The surface covered by this nanobody was a mostly helical patch on a bacterial periplasmic membrane protein, where aliphatic side chains lay among glutamines and glutamates beside a short loop.

Target sequence: MSSAPALERIEITAPSQLWEWLAENHTGPSVWLVTWKAAHRANYVSREQVLDALVAYGWIDGRRMKLDENRSMQLIAPRKQSVWARSYKLRAERLIAEGRMRPPGLAALQAAQAGALWHTSDPVDDFAVPEDLRDALAAQGGKAWFASAAPSYRRNVLRYLAQAKRPETRAKRVALIAGHAARGEKLPHY

Starting nanobody: EVQLVESGGGLVQAGGSLRLFCAASGFTFSDSYMAWLRQAPGKRREWVATIMDNGATLYADSVKDRFTISRDNAKNTVSLQMNSLKPEDTAIYFCARIEYDDSRPPGPMTIYWGQGTQVTVSS

Computed backbone of the complex, before any changes:
Amino acid sequence: MSSAPALERIEITAPSQLWEWLAENHTGPSVWLVTWKAAHRANYVSREQVLDALVAYGWIDGRRMKLDENRSMQLIAPRKQSVWARSYKLRAERLIAEGRMRPPGLAALQAAQAGALWHTSDPVDDFAVPEDLRDALAAQGGKAWFASAAPSYRRNVLRYLAQAKRPETRAKRVALIAGHAARGEKLPHY
Amino acid sequence: EVQLVESGGGLVQAGGSLRLFCAASGFTFSDSYMAWLRQAPGKRREWVATIMDNGATLYADSVKDRFTISRDNAKNTVSLQMNSLKPEDTAIYFCARIEYDDSRPPGPMTIYWGQGTQVTVSS
């Protein structure tokens, strides 16, 4: 790395400059984005304005560093991971509704939404334990174990339960989850 | 001239289902991205679902797994099947064509949409 070229640095003083750069360069590698601090109103581009452009082109922000007294720099990169924070999901939906989402951003969102990890960053309470599972966990003695299980496990298992459309299928899944929890075990393959 | 005509709206009880239709003309339908958006009283218009020219679909989190967008390129129609409806789904639903202009600097895209169809979900 020390003998390799440093990452390219680009500086913006208006949001349109980032949008234009991404339009031509979104298939390229990571760069340092240089922005001015808010005290310099004529040159200031807010984090929210930066994030809009990044999400529109399927990019993500990363590590931020002070460049000098007046400027910061932030790593920006093509999004490679399918896991999306909820704030990015909501920003994407707003950009689509405003007609500002670009085809690379739509493609990145579609790929993530089709993936198994789409709900990984959702709060656990979005998948609150439903009454029938809660009661079965309590009755079989697995409630404490299930509550202490990893958040990712709980989310995946609750999603598995929620996918059951028929009451008979749901009852079987409740019994399976509660039975394994009573033995201190995860479901197979989870 | 782009024309989008929605139909199939109405009043339905919570938990019920409804299917919306959109008849499209005035553009090459099979090459287009089509979408549904909705607007509830006093709220901003929000995105619901998109279907791409290759048939790939996207959904807002609030409707994923309940709504299904589909297209029929032979009939130039887009449909939105809405299941497990909630009072929060009450809105005017708009069929939309999203036009991307890749020849210009990034900015707001042109959205063509119809007059909308009312969906009302009662408790």

Residues were numbered sequentially along each chain, not by an antibody scheme. All structures and changes in binding were computed, and none was measured. Each mutant was compared with its parent, the best design up to that point.

The p.Met52Val mutant was expected to bind about as well as the parent, which was retained. In CDR2, Met52 had rested on target Leu106 and Gln110, while the shorter valine made no lasting contact. That packing appeared dispensable.

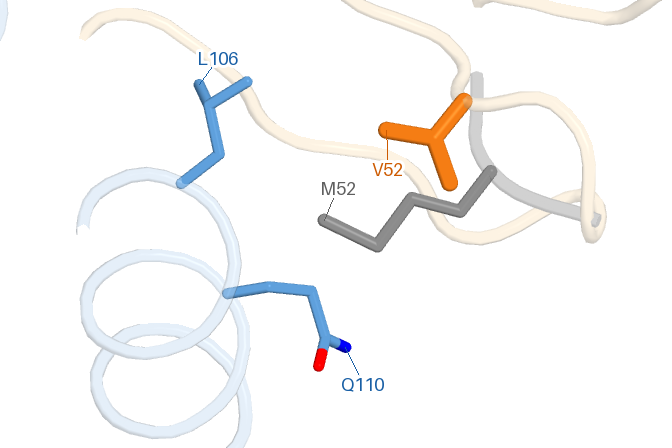
The p.Met52Val replacement, with the old side chain in gray, the new one in orange, and target Leu106 and Gln110 in blue. Throughout, dashed lines are the polar contacts of just the one model drawn; some don't hold up in repeat predictions, and the text doesn't count them.

By the model's reckoning, p.Pro106Arg was about as good a binder as the parent, and it was not kept. The CDR3 proline had lain against target Trp19, Glu20 and Ala23, of which arginine held only Trp19. A new backbone hydrogen bond from binder Pro105 to target Tyr57 may have offset the loss.

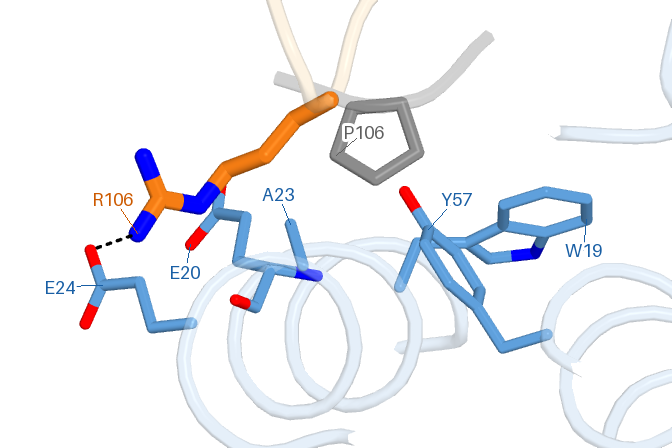
The p.Pro106Arg replacement with target Trp19, Glu20, Ala23, Glu24 and Tyr57.

Predicted affinity for p.Leu58Phe fell sharply, so leucine stayed. The ring met the same target residues as the CDR2 leucine had, namely Leu106, Leu109 and Gln110. However, binder Met52 lost target Leu106, and binder Pro106 lost target Trp19. The extra bulk may have disturbed the surrounding fit.

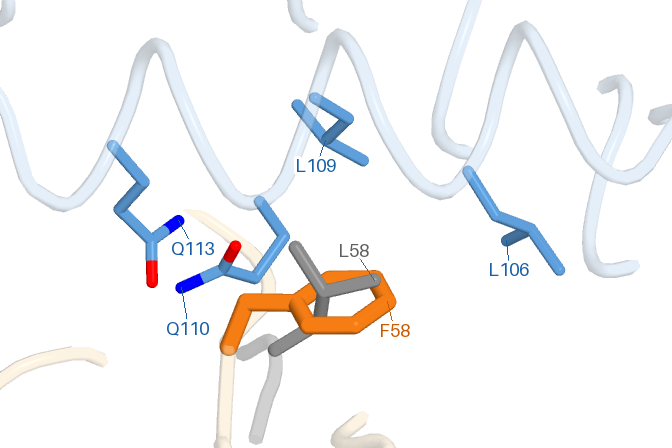
The p.Leu58Phe replacement with target Leu106, Leu109, Gln110 and Gln113.

Engineering in p.Tyr33Asn gave the target an essentially unchanged partner in the model, and the parent stood. The CDR1 tyrosine had leaned on target Leu106, whereas asparagine found no stable contact. Binder Met52 and Ala56 also left target Gln110, but binder Met109 picked up target Ile96 and Met101, possibly in compensation.

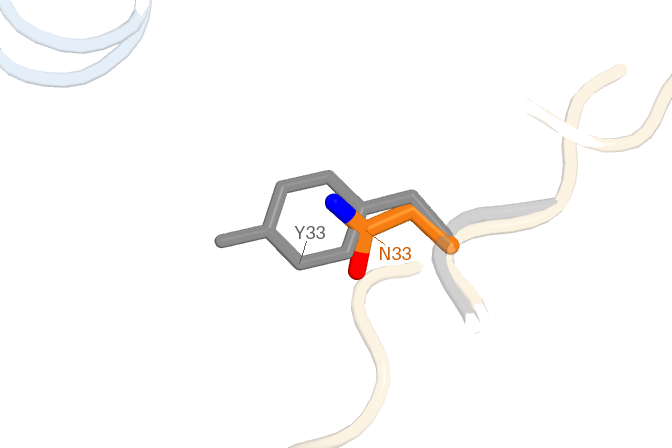
The p.Tyr33Asn replacement, with the parent overlaid on the mutant's pose.

With p.Tyr100Arg, the binder was predicted to grip the target better, and this mutant became the parent. The CDR3 tyrosine had sat against target Arg102 and Pro103, yet arginine had no steady partner. Binder Leu58 gained target Gln113, while binder Met109 lost its backbone hydrogen bond to target Gly99. The loop may have resettled, but the contacts did not clearly explain the gain.

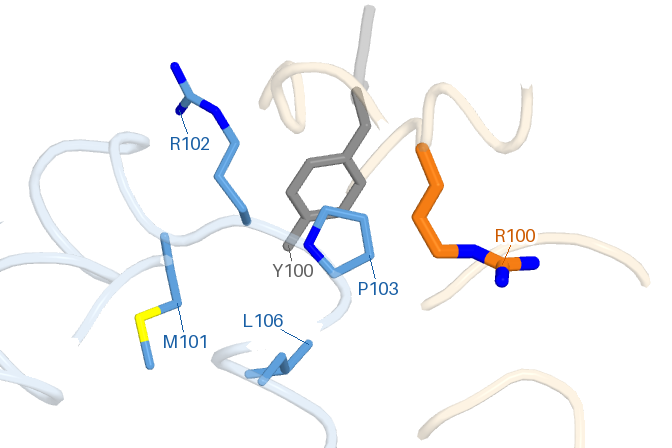
The p.Tyr100Arg replacement with target Met101, Arg102, Pro103 and Leu106.

Benchmarked against the new parent, p.Met109Ala ranked about equally for predicted binding and was set aside. Alanine gave up the CDR3 methionine's packing on target Met101, Arg102, Pro103 and Leu106. Other residues may have made up the difference, since binder Ile98 reached target Leu106 and binder Thr110 hydrogen-bonded to the backbone of target Gly99.

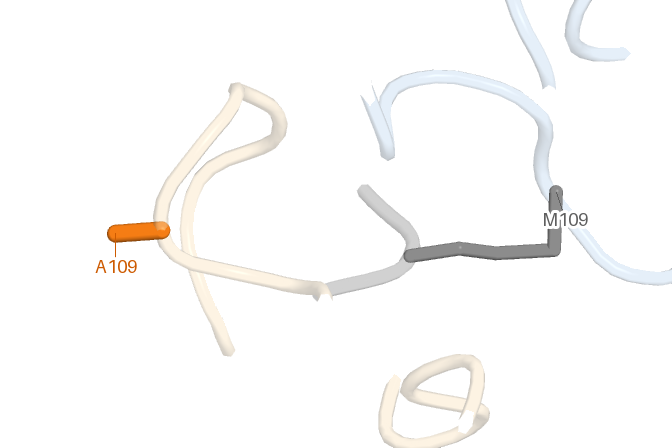
The p.Met109Ala replacement, with the parent overlaid on the mutant's pose.

The p.Leu58Gln mutant was expected to bind far less tightly than the parent and was dropped. Leucine had nestled among target Leu106, Leu109, Gln110 and Gln113, and glutamine held none of them steadily. The binder shifted, separating its Trp47 from target Ala97 and breaking the backbone hydrogen bond from its Asp61 to target Glu93. A polar amide probably suited the target's leucines poorly.

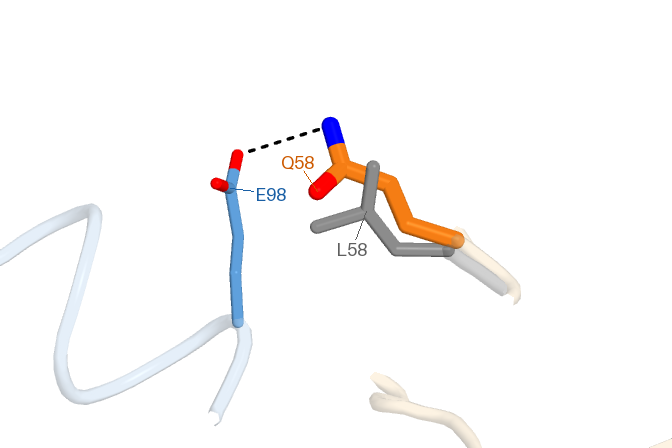
The p.Leu58Gln replacement with target Glu98, the parent overlaid on the mutant's pose.

The model rated p.Pro105Tyr a weaker binder than the parent, so proline remained. This CDR3 residue had touched target Ala23, whereas tyrosine made a backbone hydrogen bond to target Arg102. Binder Leu58 also lost target Leu106. Removing proline's constraint may have rearranged the loop at a cost to packing elsewhere.

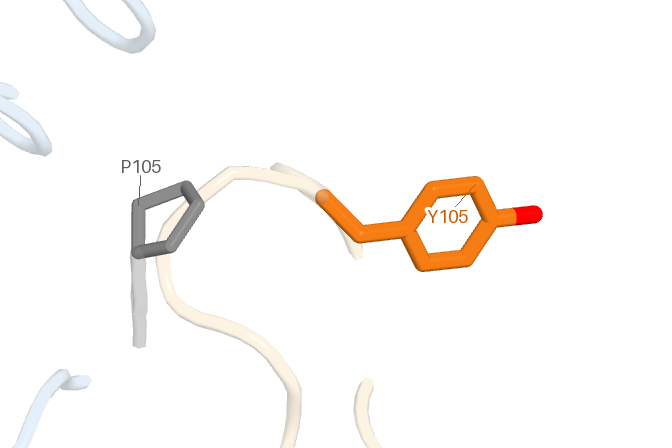
The p.Pro105Tyr replacement, with the parent overlaid on the mutant's pose.

Predicted affinity went down for p.Pro108Glu, which was not kept. The CDR3 proline had only grazed target Arg102, and glutamate merely brushed target Gly99. Binder Leu58 again lost target Leu106, suggesting an indirect effect through loop shape.

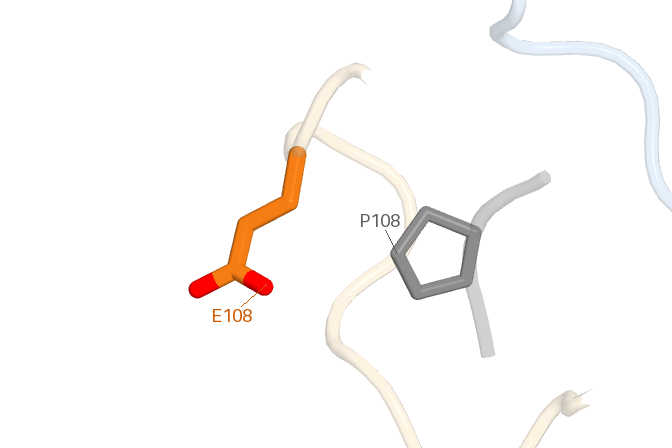
The p.Pro108Glu replacement, with the parent overlaid on the mutant's pose.

Introducing p.Pro106Val made the nanobody a much looser partner in the prediction, and the parent stood. Proline had only skimmed target Ala23 and Tyr57 in this parent, yet the mutant could not be placed reliably. Such light contacts did not explain the loss, which may have reflected a change in CDR3 conformation.

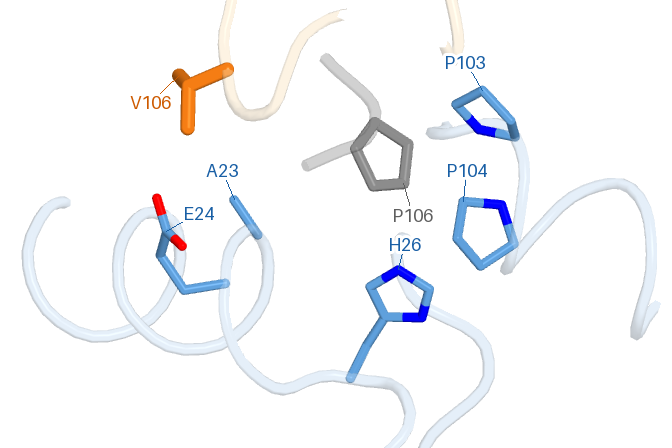
The p.Pro106Val mutant laid onto the parent's pose, with target Ala23, Glu24, His26, Pro103 and Pro104.

With p.Pro106Glu, the modelled grip was far worse, and the replacement was discarded. Again no dependable pose emerged. Repulsion from target Glu20 and Glu24 was conceivable, but could not account for valine. Arginine had been tolerated here before p.Tyr100Arg, so the preference for proline may have depended on both the substitute and the surrounding loop.

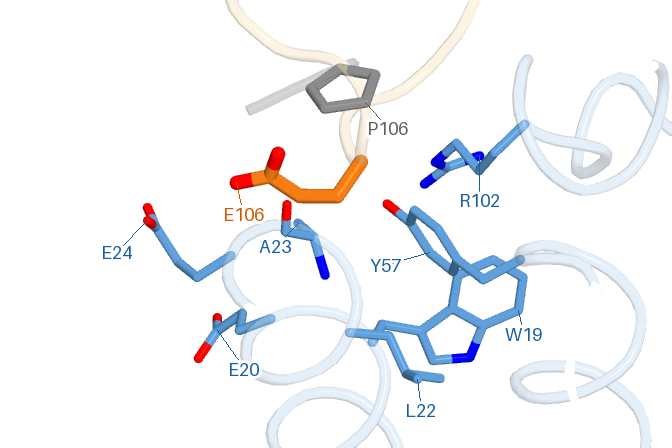
The p.Pro106Glu mutant laid onto the parent's pose, with target residues including Trp19, Glu20, Ala23, Glu24 and Tyr57.

Set against the parent, p.Met109Ser ranked higher for predicted binding and was carried forward. Serine made no persistent contact where methionine had covered target Met101, Arg102, Pro103 and Leu106. Instead, binder Tyr33 gained target Pro103, binder Pro106 gained target Arg100, and binder Glu99 formed a backbone hydrogen bond to target Arg102. A small residue may have let CDR3 settle against the target's loop. Since alanine had been neutral, serine's polarity or backbone preferences probably mattered too.

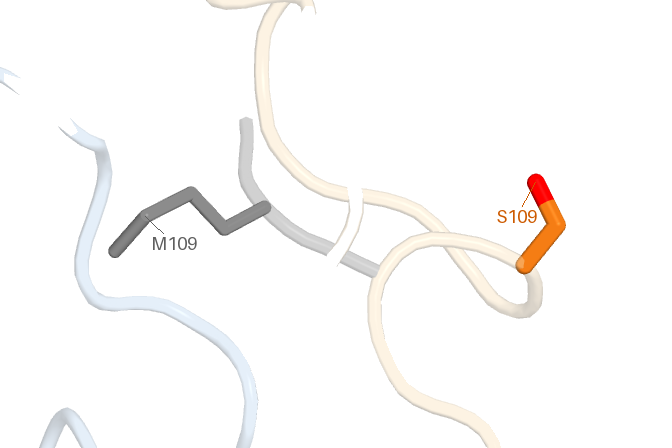
The p.Met109Ser replacement, with the parent overlaid on the mutant's pose.

The p.Leu58Asn mutant was expected to bind much less tightly than this new parent and was rejected. Leucine's seat on target Leu106, Leu109, Gln110 and Gln113 gave way to a complex with no trustworthy arrangement. As with glutamine, an amide seemed unable to stand in for aliphatic packing.

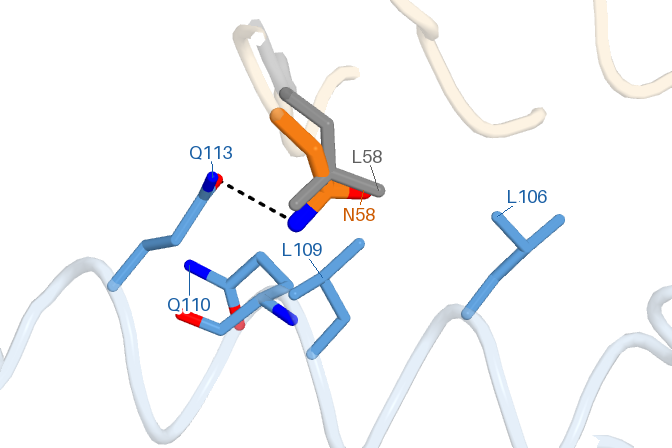
The p.Leu58Asn replacement with target Leu106, Leu109, Gln110 and Gln113.

By the model's estimate, p.Pro106Thr was a weaker binder, and the parent was retained. Proline now bridged target Trp19, Arg100 and Arg102, whereas threonine met target Trp19 and Glu20. Binder Glu99 lost its bond to target Arg102, and binder Asp102 left target Pro103 and Pro104. The proline ring plausibly helped hold CDR3 against that stretch.

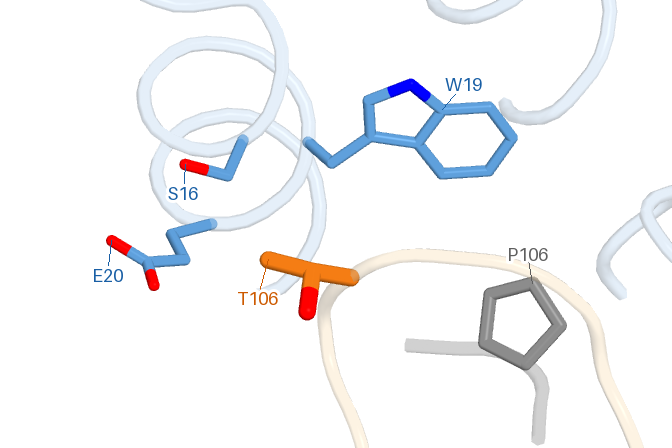
The p.Pro106Thr replacement with target Ser16, Trp19 and Glu20, the parent overlaid on the mutant's pose.

Predicted affinity dropped steeply for p.Thr50Val, so threonine stayed. This CDR2 residue had lightly touched target Ile96, and valine grazed both that residue and target Leu106. Binder Trp47 lost target Ala97 and Leu109, and binder Asp61 lost its backbone bond to target Glu93. Because valine is nearly the same size, threonine's hydroxyl may have supported the local structure.

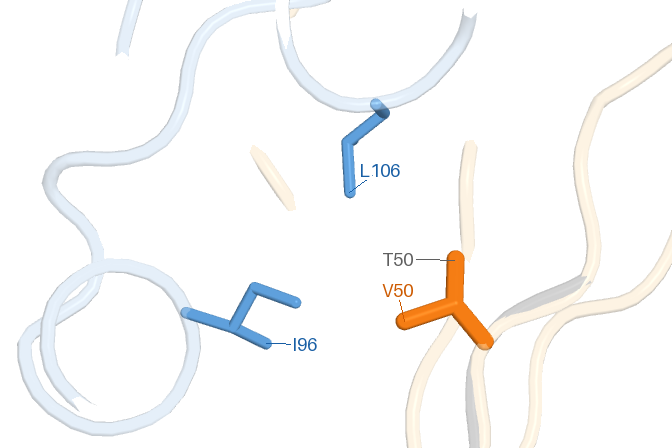
The p.Thr50Val replacement with target Ile96 and Leu106, the parent overlaid on the mutant's pose.

Building in p.Ile111Thr gave the target a looser partner in the model, and it was not adopted. The CDR3 isoleucine had pressed on target Gly99, which the smaller, more polar threonine scarcely reached. A new hydrogen bond from binder Arg45 to the backbone of target Ala97 apparently did not repay the lost packing.

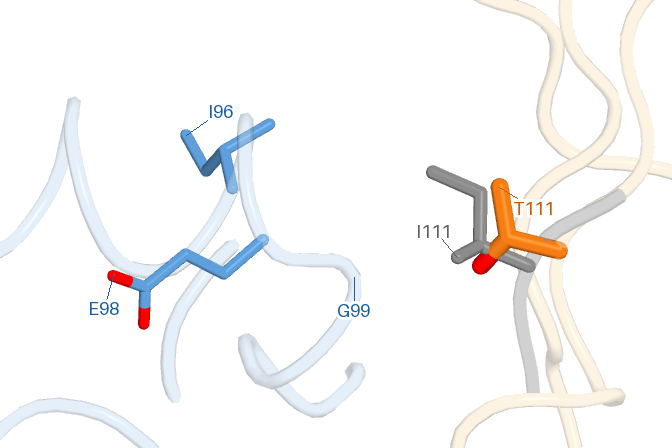
The p.Ile111Thr replacement with target Ile96, Glu98 and Gly99.

With p.Leu58Ile, the computed grip was about the same, and leucine was retained. Isoleucine preserved the contacts with target Leu106, Leu109, Gln110 and Gln113. Taken with phenylalanine and the amides, this suggested a need for a medium-sized aliphatic side chain, with some freedom in its branching.

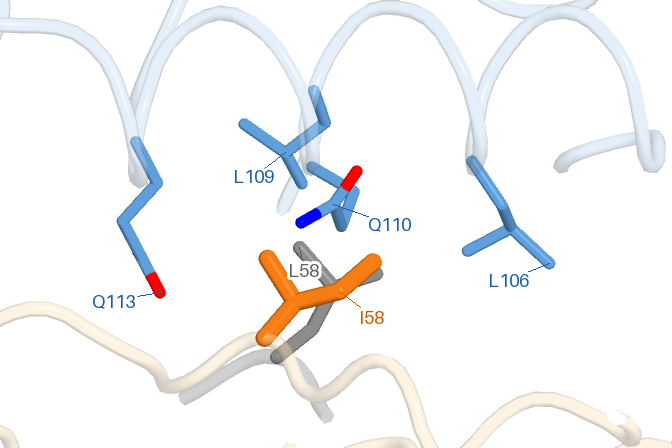
The p.Leu58Ile replacement with target Leu106, Leu109, Gln110 and Gln113.

Compared with the parent, p.Glu99Asn ranked lower for predicted binding and was left out. The backbone hydrogen bond from this CDR3 position to target Arg102 gave way to a faint contact with target Pro103. Binder Asp102 gained a salt bridge to target Arg102, but binder Arg104 lost its backbone bond to target Tyr57, and binder Pro105 left target Trp19. Glutamate may have helped maintain the loop's shape.

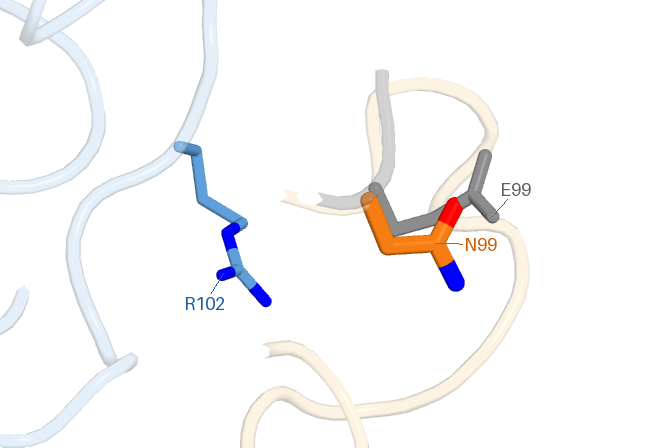
The p.Glu99Asn replacement with target Arg102.

The best design overall was p.Tyr100Arg+p.Met109Ser. It was predicted to bind far better than the starting nanobody, with a confidently modelled interface.

Final sequence: EVQLVESGGGLVQAGGSLRLFCAASGFTFSDSYMAWLRQAPGKRREWVATIMDNGATLYADSVKDRFTISRDNAKNTVSLQMNSLKPEDTAIYFCARIERDDSRPPGPSTIYWGQGTQVTVSS

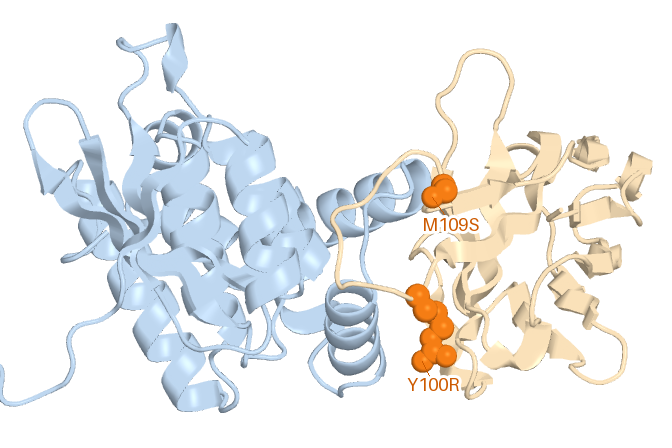
The final complex, with the target in pale blue, the binder in pale orange and the side chains from p.Tyr100Arg+p.Met109Ser as orange spheres.

Overall, the predictions favored leucine or isoleucine at binder position 58, seated on target Leu106, Leu109, Gln110 and Gln113. Nearby, framework Trp47 covered target Glu93, Ile96, Ala97 and Leu109, and binder Tyr59 and Asp61 supplied hydrogen bonds, although these positions were never varied. Threonine was strongly preferred to valine at binder position 50, while binder Tyr33 and Met52 each tolerated a smaller residue in the starting design.

In CDR3, the predictions favored Arg100 and Ser109, neither in steady contact with the target, along with Glu99, prolines at 105, 106 and 108, and a nonpolar Ile111 against target Gly99. That combination appeared to shape the loop for backbone hydrogen bonds to target Arg102 and Tyr57 and for packing around target Trp19. The replacements to avoid, as modelled, were phenylalanine or an amide at binder position 58, valine at 50, asparagine at 99, threonine at 111, and most of those tried at the CDR3 prolines.